# Single-residue variants of a nanobody designed against a Bacillales thiol peroxidase

The starting design was a 122-residue nanobody (VHH) modelled against one face of a thiol peroxidase from Bacillales. All structures and outcomes described here come from computational prediction, and none was measured. Residues are numbered sequentially along each chain, not by an antibody numbering scheme.

Target sequence: MASVTFKENPVTLVGNEVKVGDSAPDFTVLTNDLQEVKLSDFNGVRIISVVPSVDTGVCAVQTKRFNDEVANLDNVSVLTISVDLPFAQARWANEKGLEQARIFSDHRDLSFGEAYGVVIQELRLLSRSVFVVDSDNKIVHVEYVSEVTNHPDYEKALEAAKQAK

Starting nanobody sequence: QVQLQESGGGLVQAGGSLRLSCAASGTLDGVYREGWYRQAPGKERELVAGIFYDGSTNYADSVKGRFTISRDNAKNTVYLQMNSLKPEDTAVYYCAVWLRTEDEDAFFDVYWGQGTQVTVSS

This is the structural model for those sequences.
Amino acid sequence: MASVTFKENPVTLVGNEVKVGDSAPDFTVLTNDLQEVKLSDFNGVRIISVVPSVDTGVCAVQTKRFNDEVANLDNVSVLTISVDLPFAQARWANEKGLEQARIFSDHRDLSFGEAYGVVIQELRLLSRSVFVVDSDNKIVHVEYVSEVTNHPDYEKALEAAKQAK
Amino acid sequence: QVQLQESGGGLVQAGGSLRLSCAASGTLDGVYREGWYRQAPGKERELVAGIFYDGSTNYADSVKGRFTISRDNAKNTVYLQMNSLKPEDTAVYYCAVWLRTEDEDAFFDVYWGQGTQVTVSS
């Protein structure tokens, strides 16, 4: 099980940890308009960018960095997931100039959080993490960020996404 | 700004019971969650039980049905009732408080007590 801290304090992740080489578990999350989408609804390479809440400054940087970097890549999607309500995510995206980012809510069922082992039991938030899934639905990159308040390794995730296909 | 003091640890035979207390003092505005953790020799500190601001609780699988967390808001005290104790429950028990903060990059500060030893003899 990945060892994760929050401001250097241990936290408890619940759910099913995934590893490189696994078939990516499917999940159901909500769009800003309350429509259900699944990981399997997306084709090609998918970067799953997980943030504890859209209200953190790291979240805006993380979301912008992945979306900007893949804008010129063929067949690569970025899915940003948090447990914020869809309405809060929509308002945040508008305020941050990120209206074109695909941001989804796991608030209703924690379907994503449990399938990927990223629920922080103490906070009822998702742990910061990044996953890359190739077009054959195989996980090719996994990062459970070891300190939740730190940035993920953007370069490693982006390199994995570029090399997957 | 928050001070936590655990009490109630000690030596007990397997099958016995203990009640731990965690008295909190200081500025307690915005408490989100209180909890008990434990650390056995050579192991990492692990969650035992938590209680959220709304009174909802959760427990580690290893203690469900045996341990009960509760809170007395008038006394700013959190309790852990430990029943049917096993030698595997031997550890230092720590209370922790998750307090809301204004830090925009992190929503919480965490405060810890000094710990209280629980030893369960077989």

The nanobody rested on three stretches of target loop. The first, Gln121 to Arg124, met all three CDRs and part of the framework. The nanobody's Tyr32 packed on the target's Leu123 and hydrogen-bonded to its backbone, while Arg33, Tyr37, Phe52 and Trp98 surrounded the target's Glu122. From CDR2, Asp54 and Ser56 made polar contacts with the target's Arg124, and Asn58 lay against Gln121.

The second stretch, the target's Phe6 to Thr12, met CDR3 and the framework residues Leu47 and Trp112. Trp98 and Phe108 of the nanobody each touched both Phe6 and Leu123, linking the two stretches, and Asp109 formed a salt bridge with the target's Lys7. At the third, the nanobody's Phe107 lay across the target's Ser53, Asp55 and Thr56.

Each variant carried one edit to the nanobody and was compared with the running best, initially the starting design.

## 1. Phe52Leu

The Phe52Leu variant, altered in CDR2, underperformed the starting design in silico. Phenylalanine had packed against the target's Glu122 and Arg124, whereas leucine found no lasting contact. The nanobody also lost the packing of Tyr37 on Glu122 and the hydrogen bonds from Ser56 to Arg124 and from the Phe108 backbone to Lys7. In these surroundings the smaller side chain apparently did not replace the ring, and the edit was discarded.

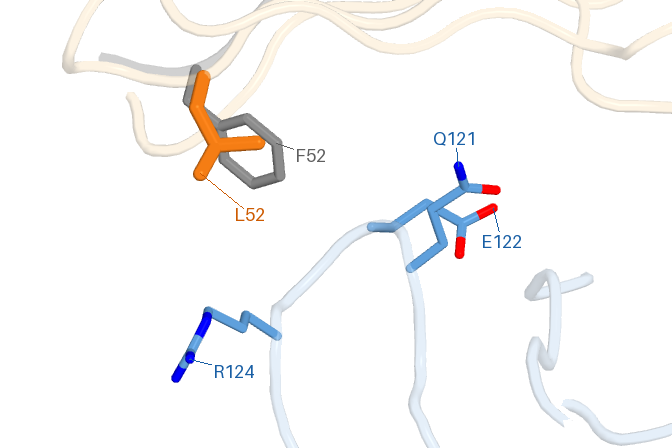
Phe52Leu beside the target's Gln121, Glu122 and Arg124, with the old side chain in gray, the new one in orange and target residues in blue. Throughout, dashed lines are the polar contacts of just the one model drawn; the discussion ignores those that don't recur across predictions.

## 2. Glu102Pro

Glu102Pro, in CDR3, was predicted to be neutral. Neither glutamate nor proline touched the target consistently. Proline removes a charge and restricts the backbone, and this part of the loop seemed to tolerate both changes. The starting design remained the running best.

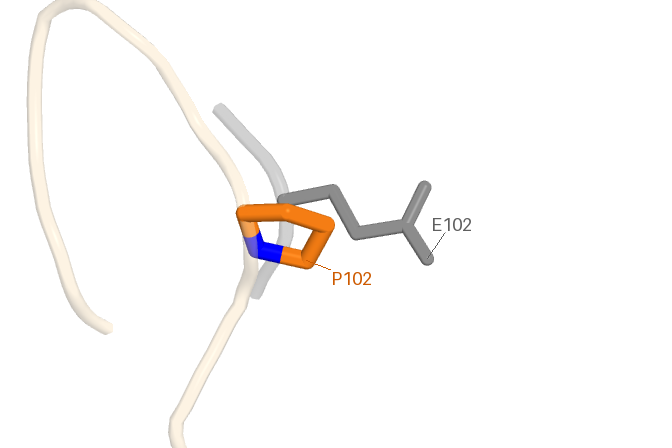
Glu102Pro, with no target residue near enough to be drawn.

## 3. Asp54Trp

With Asp54Trp in CDR2, the nanobody was about as likely to bind as before, by the model. The aspartate's salt bridge to the target's Arg124 disappeared, and the large indole ring made no regular contact in its place. The hydrogen bonds from Ser56 to Arg124 and from the Phe108 backbone to Lys7 also lapsed. These polar contacts therefore appeared to contribute little. The edit was not kept.

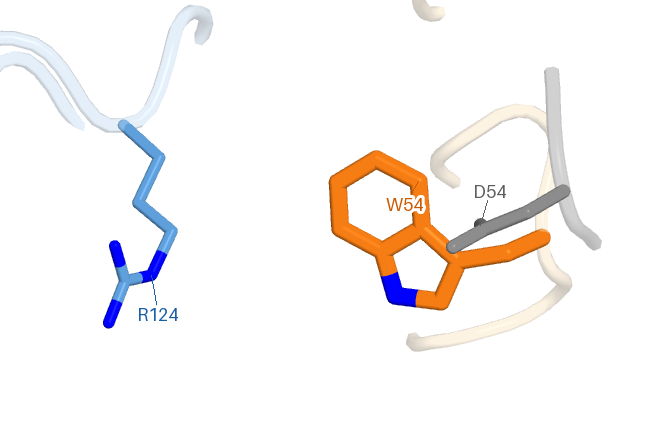
Asp54Trp near the target's Arg124.

## 4. Ala106Pro

The CDR3 edit Ala106Pro was expected to leave affinity essentially unchanged. Proline preserved the alanine's packing on the target's Phe6 and Lys7 and also reached Thr149, while the nanobody's neighbouring Asp105 came to rest on the target's Thr56. There was evidently room for a compact ring, but the added contact brought no predicted advantage, and alanine was retained.

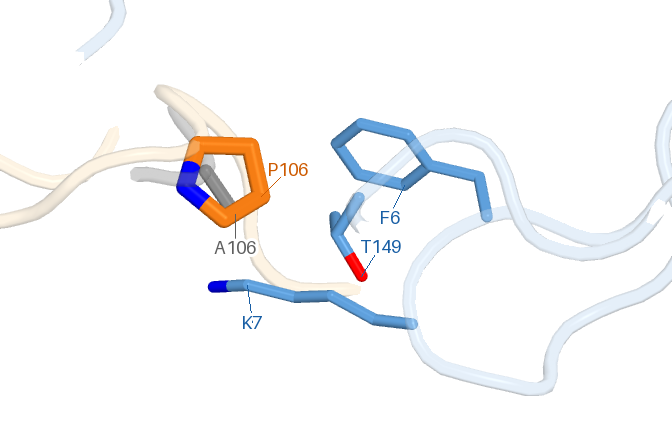
Ala106Pro with the target's Phe6, Lys7 and Thr149.

## 5. Phe107Arg

Phe107Arg, also in CDR3, performed on a par with the running best in silico. The phenyl ring had spread over the target's Ser53, Asp55 and Thr56. Arginine engaged only Asp55, packing against it, forming a salt bridge and hydrogen-bonding to its backbone. This polar patch seemed to accept either broad aromatic coverage or a focused charge pair. The running best did not change.

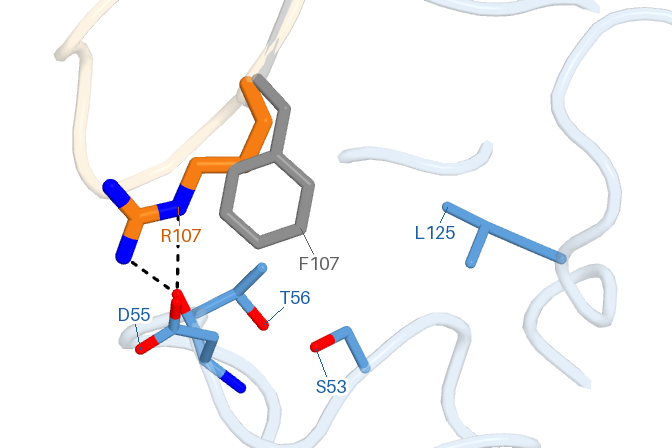
Phe107Arg among the target's Ser53, Asp55, Thr56 and Leu125.

## 6. Phe52Asn

The model predicted Phe52Asn, in CDR2, to be neutral. Asparagine only grazed the target's Glu122 and gave up the ring's packing on Arg124. The same contacts of the nanobody's Tyr37, Ser56 and Phe108 were lost as in variant 1. Neither those losses nor the removal of the ring could therefore fully account for the leucine result, and the contacts did not explain why asparagine fared better. Phenylalanine stayed in place.

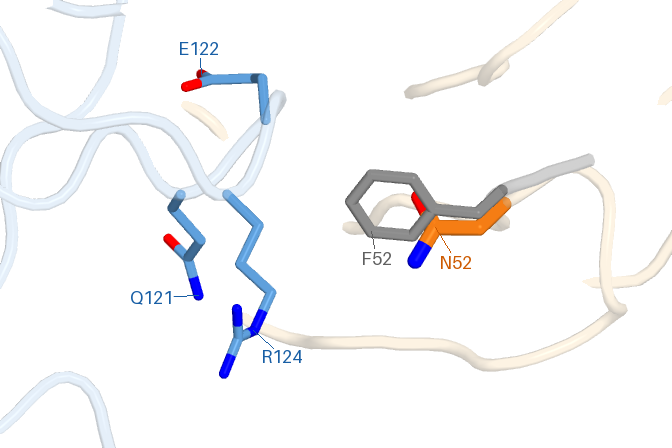
Phe52Asn beside the target's Gln121, Glu122 and Arg124.

## 7. Tyr32His

Tyr32His, in CDR1, was expected to reduce affinity. Histidine still packed on the target's Leu123 but lacked the hydrogen bond that tyrosine had made to that residue's backbone. Tyrosine carries a hydroxyl at the far end of its ring, and the shorter imidazole probably could not place a polar atom at the same spot. The edit was dropped.

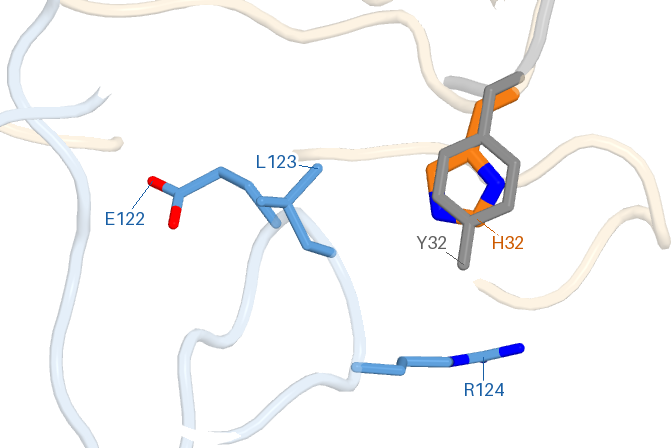
Tyr32His with the target's Glu122, Leu123 and Arg124.

## 8. Arg33Ala

The Arg33Ala variant, altered in CDR1, outperformed the running best in silico. Arginine had packed on the target's Glu122 without a salt bridge, despite their opposite charges, and alanine only brushed it. The nanobody's Leu47 now packed on Glu122 and its Phe52 on Leu123, although the backbone hydrogen bond from Phe108 to the target's Lys7 was lost. Removing a long side chain may have relieved crowding and let the target loop settle against these hydrophobic neighbours. This variant became the running best.

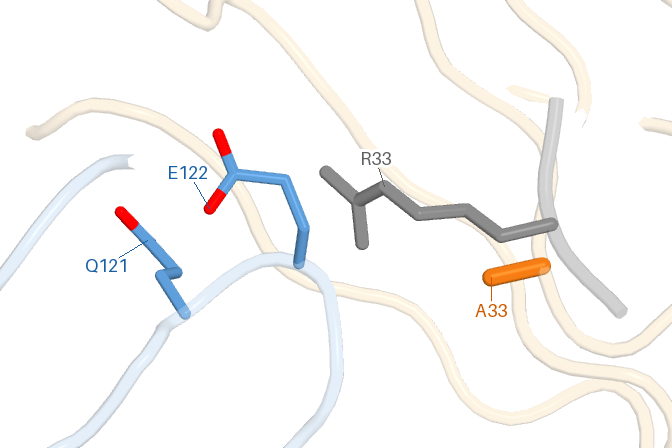
Arg33Ala near the target's Gln121 and Glu122.

## 9. Asp109Ser

Asp109Ser, in CDR3, made no appreciable difference to predicted affinity. The salt bridge to the target's Lys7 was removed, and serine formed no stable contact. Surface charge pairs compete with water and often yield little net benefit, which may have been the case here. The Arg33Ala design remained the running best.

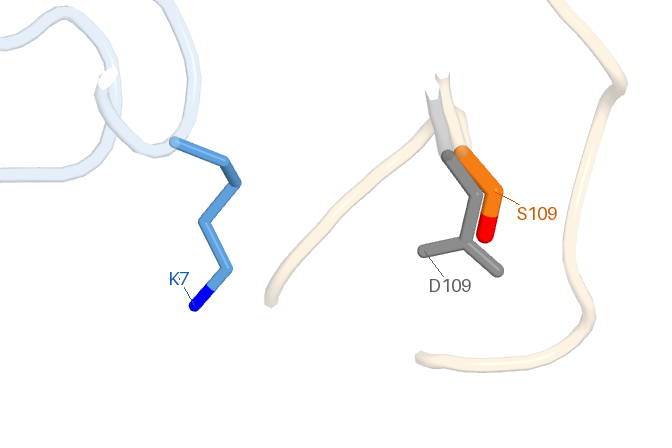
Asp109Ser near the target's Lys7.

## 10. Phe108Tyr

Phe108Tyr, in CDR3, was predicted to be strongly deleterious. Phenylalanine had packed on both Phe6 and Leu123 of the target, but tyrosine held only Leu123. The salt bridge between the nanobody's Asp54 and the target's Arg124 reappeared without rescuing the variant. As the two side chains differ only by a hydroxyl, the ring probably occupied a close-fitting hydrophobic site with neither room nor a partner for a polar group. The edit was rejected.

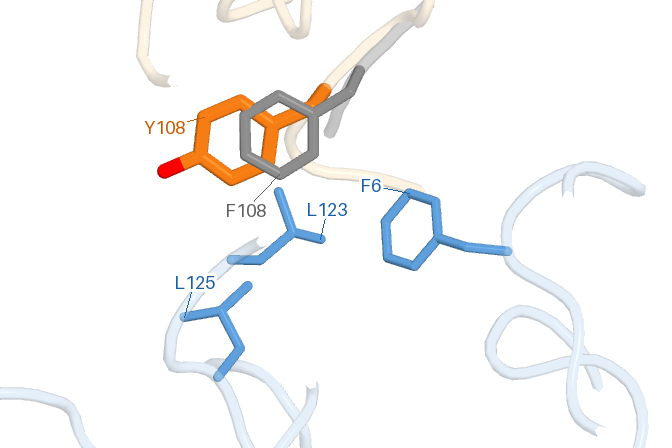
Phe108Tyr among the target's Phe6, Leu123 and Leu125.

## 11. Gly30Asn

Gly30Asn, in CDR1, made the nanobody more likely to bind, by the model. Neither residue had a persistent contact with the target, so any effect was presumably indirect. The nanobody's Trp98 exchanged its packing on the target's Glu122 for packing on Asn9, and the Phe108 backbone regained its hydrogen bond to Lys7. Replacing a flexible glycine may have steadied CDR1 and the adjacent CDR3, although the contacts did not establish this. The edit was carried forward with Arg33Ala.

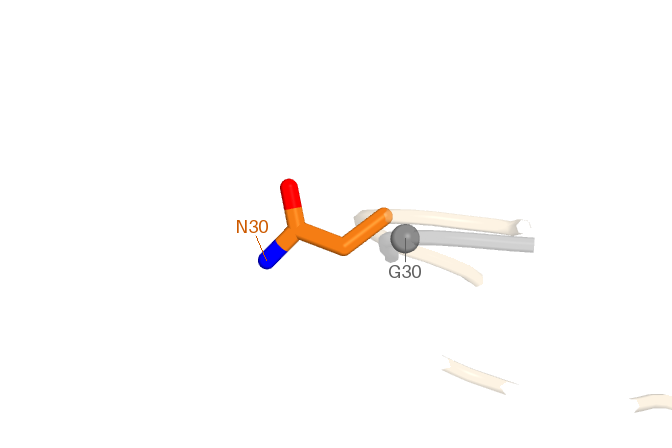
Gly30Asn, with no target residue within drawing range.

## 12. Glu104Trp

The CDR3 edit Glu104Trp was expected to reduce affinity. In the running best, the backbone of Glu104 hydrogen-bonded to that of the target's Gly57, a helix residue. Tryptophan lost this bond and packed on Asp55 instead. Elsewhere, the nanobody's Asn58 gained a hydrogen bond to the target's Gln121, and Trp98 switched from Asn9 back to Glu122. Since the lost bond involved only main-chain atoms, the bulky ring may have displaced the loop itself. Glutamate was retained.

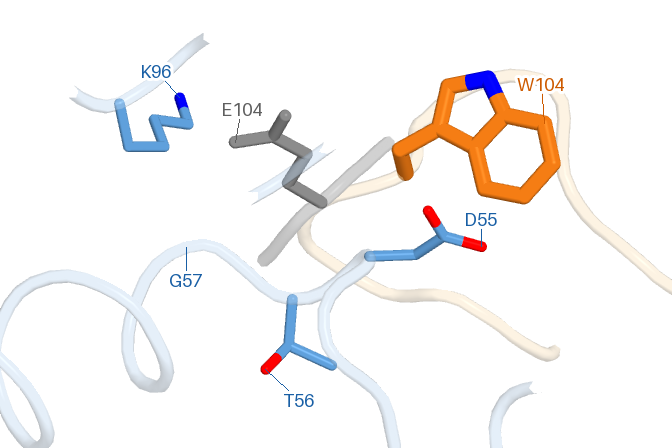
Glu104Trp with the target's Asp55, Thr56, Gly57 and Lys96.

## 13. Tyr59Phe

In silico, Tyr59Phe in CDR2 neither outperformed nor underperformed the running best. Tyrosine had made only glancing contact with the target's Gln121, and the phenylalanine variant hydrogen-bonded to it through the nanobody backbone. Such a bond needs no particular side chain, and the hydroxyl appeared dispensable. The edit was not adopted.

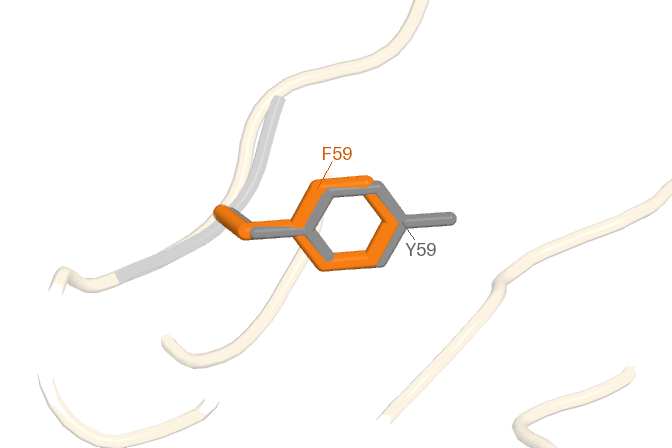
Tyr59Phe, shown without target residues because none lay close enough to be drawn.

## 14. Arg100Lys

Arg100Lys, in CDR3, was predicted to be neutral. Arginine formed a salt bridge with the target's Asp55 in the running best, whereas the slightly shorter lysine kept the charge but had no dependable contact. As with Asp54 and Asp109 of the nanobody, a salt bridge was lost at no evident cost. The running best kept its arginine.

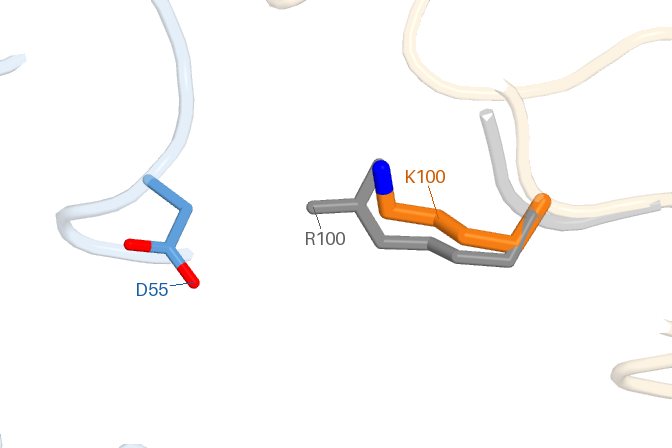
Arg100Lys near the target's Asp55.

## 15. Tyr32Pro

With Tyr32Pro in CDR1, the nanobody was far less likely to bind, by the model. Both the packing on the target's Leu123 and the hydrogen bond to its backbone vanished. The nanobody's Phe108 also lost its backbone bond to Lys7, Trp98 traded Asn9 for Glu122, and Asn58 gained a hydrogen bond to Gln121. Histidine, which kept the packing, had incurred a smaller predicted penalty in an earlier background. This suggested that both roles of the tyrosine mattered, although proline may also have distorted the loop. The edit was discarded.

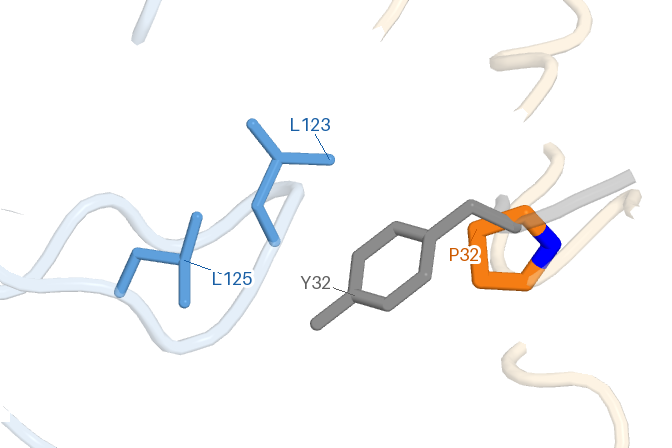
Tyr32Pro with the target's Leu123 and Leu125.

## 16. Phe52Leu

Phe52Leu, now made in the design carrying Gly30Asn and Arg33Ala, was predicted to be beneficial. Phenylalanine had packed on the target's Glu122, Leu123 and Arg124, and leucine kept the latter two. The nanobody's Asn58 gained a hydrogen bond to the Gln121 backbone, while Tyr37 ceased to pack on Glu122.

In variant 1 the same edit had left leucine without a partner. Position 52 first reached the target's Leu123 after Arg33Ala, so that edit may have brought the loop within range of a smaller side chain, though its role was not separated from that of Gly30Asn. This variant became the running best.

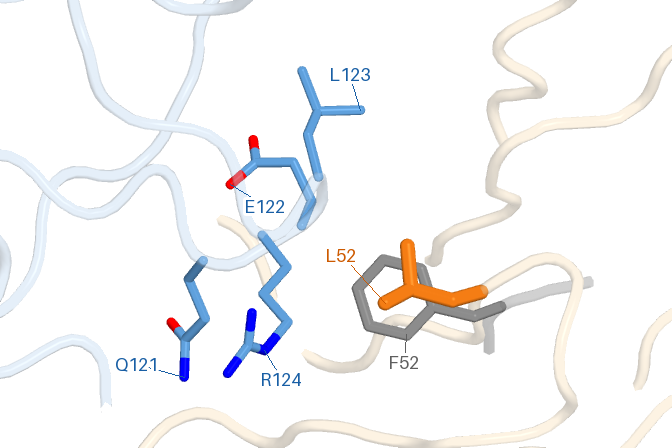
Phe52Leu beside the target's Gln121, Glu122, Leu123 and Arg124.

## 17. Asn58Gln

Asn58Gln, in CDR2, left predicted affinity about where it was. Glutamine maintained the packing on the target's Gln121 but not the hydrogen bond to its backbone, perhaps because the extra methylene moved the amide out of position. That bond alone thus seemed unlikely to explain the gain in variant 16. Asparagine was retained.

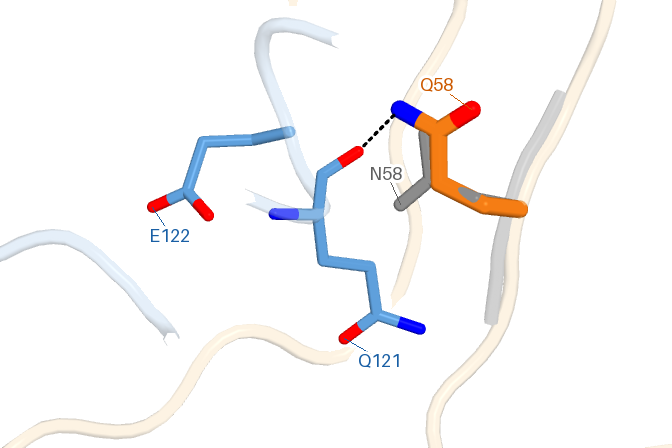
Asn58Gln with the target's Gln121 and Glu122.

## The best design and what the target favors

The overall best design was variant 16, combining Gly30Asn, Arg33Ala and Phe52Leu. It outperformed the starting design by a wide margin in silico, and its interface was predicted with confidence.

Final nanobody sequence: QVQLQESGGGLVQAGGSLRLSCAASGTLDNVYAEGWYRQAPGKERELVAGILYDGSTNYADSVKGRFTISRDNAKNTVYLQMNSLKPEDTAVYYCAVWLRTEDEDAFFDVYWGQGTQVTVSS

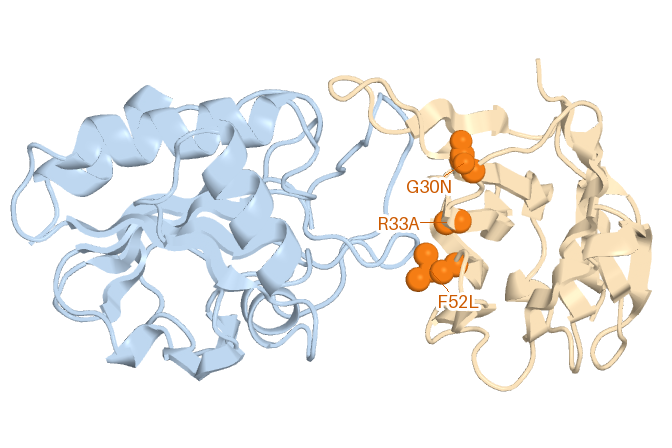
The final complex, with the target in pale blue, the nanobody in pale orange and the side chains that differ from the start as orange spheres.

The predictions favored close hydrophobic packing around the target's Phe6 and Leu123. Nanobody position 108 called for a nonpolar ring, with phenylalanine contacting both residues and Leu125 in the final design. Position 32 called for tyrosine, which both covered Leu123 and bonded to its backbone. The nanobody's Trp98, Tyr37, Leu47, Val110 and Trp112 also lined the interface, but they were never varied and their importance remained untested.

Near the target's Glu122, the model preferred a small alanine to arginine at nanobody position 33. It favored asparagine over glycine at position 30, and leucine at position 52 only in the design that already had both edits. Positions 58, 59, 102, 106 and 107 tolerated the substitutions tried, and the salt bridges from positions 54, 100 and 109 each appeared dispensable. The predictions argued against adding a hydroxyl at position 108, shortening or removing the ring at position 32, and placing a bulky tryptophan at position 104, where the nanobody backbone met the target's Gly57.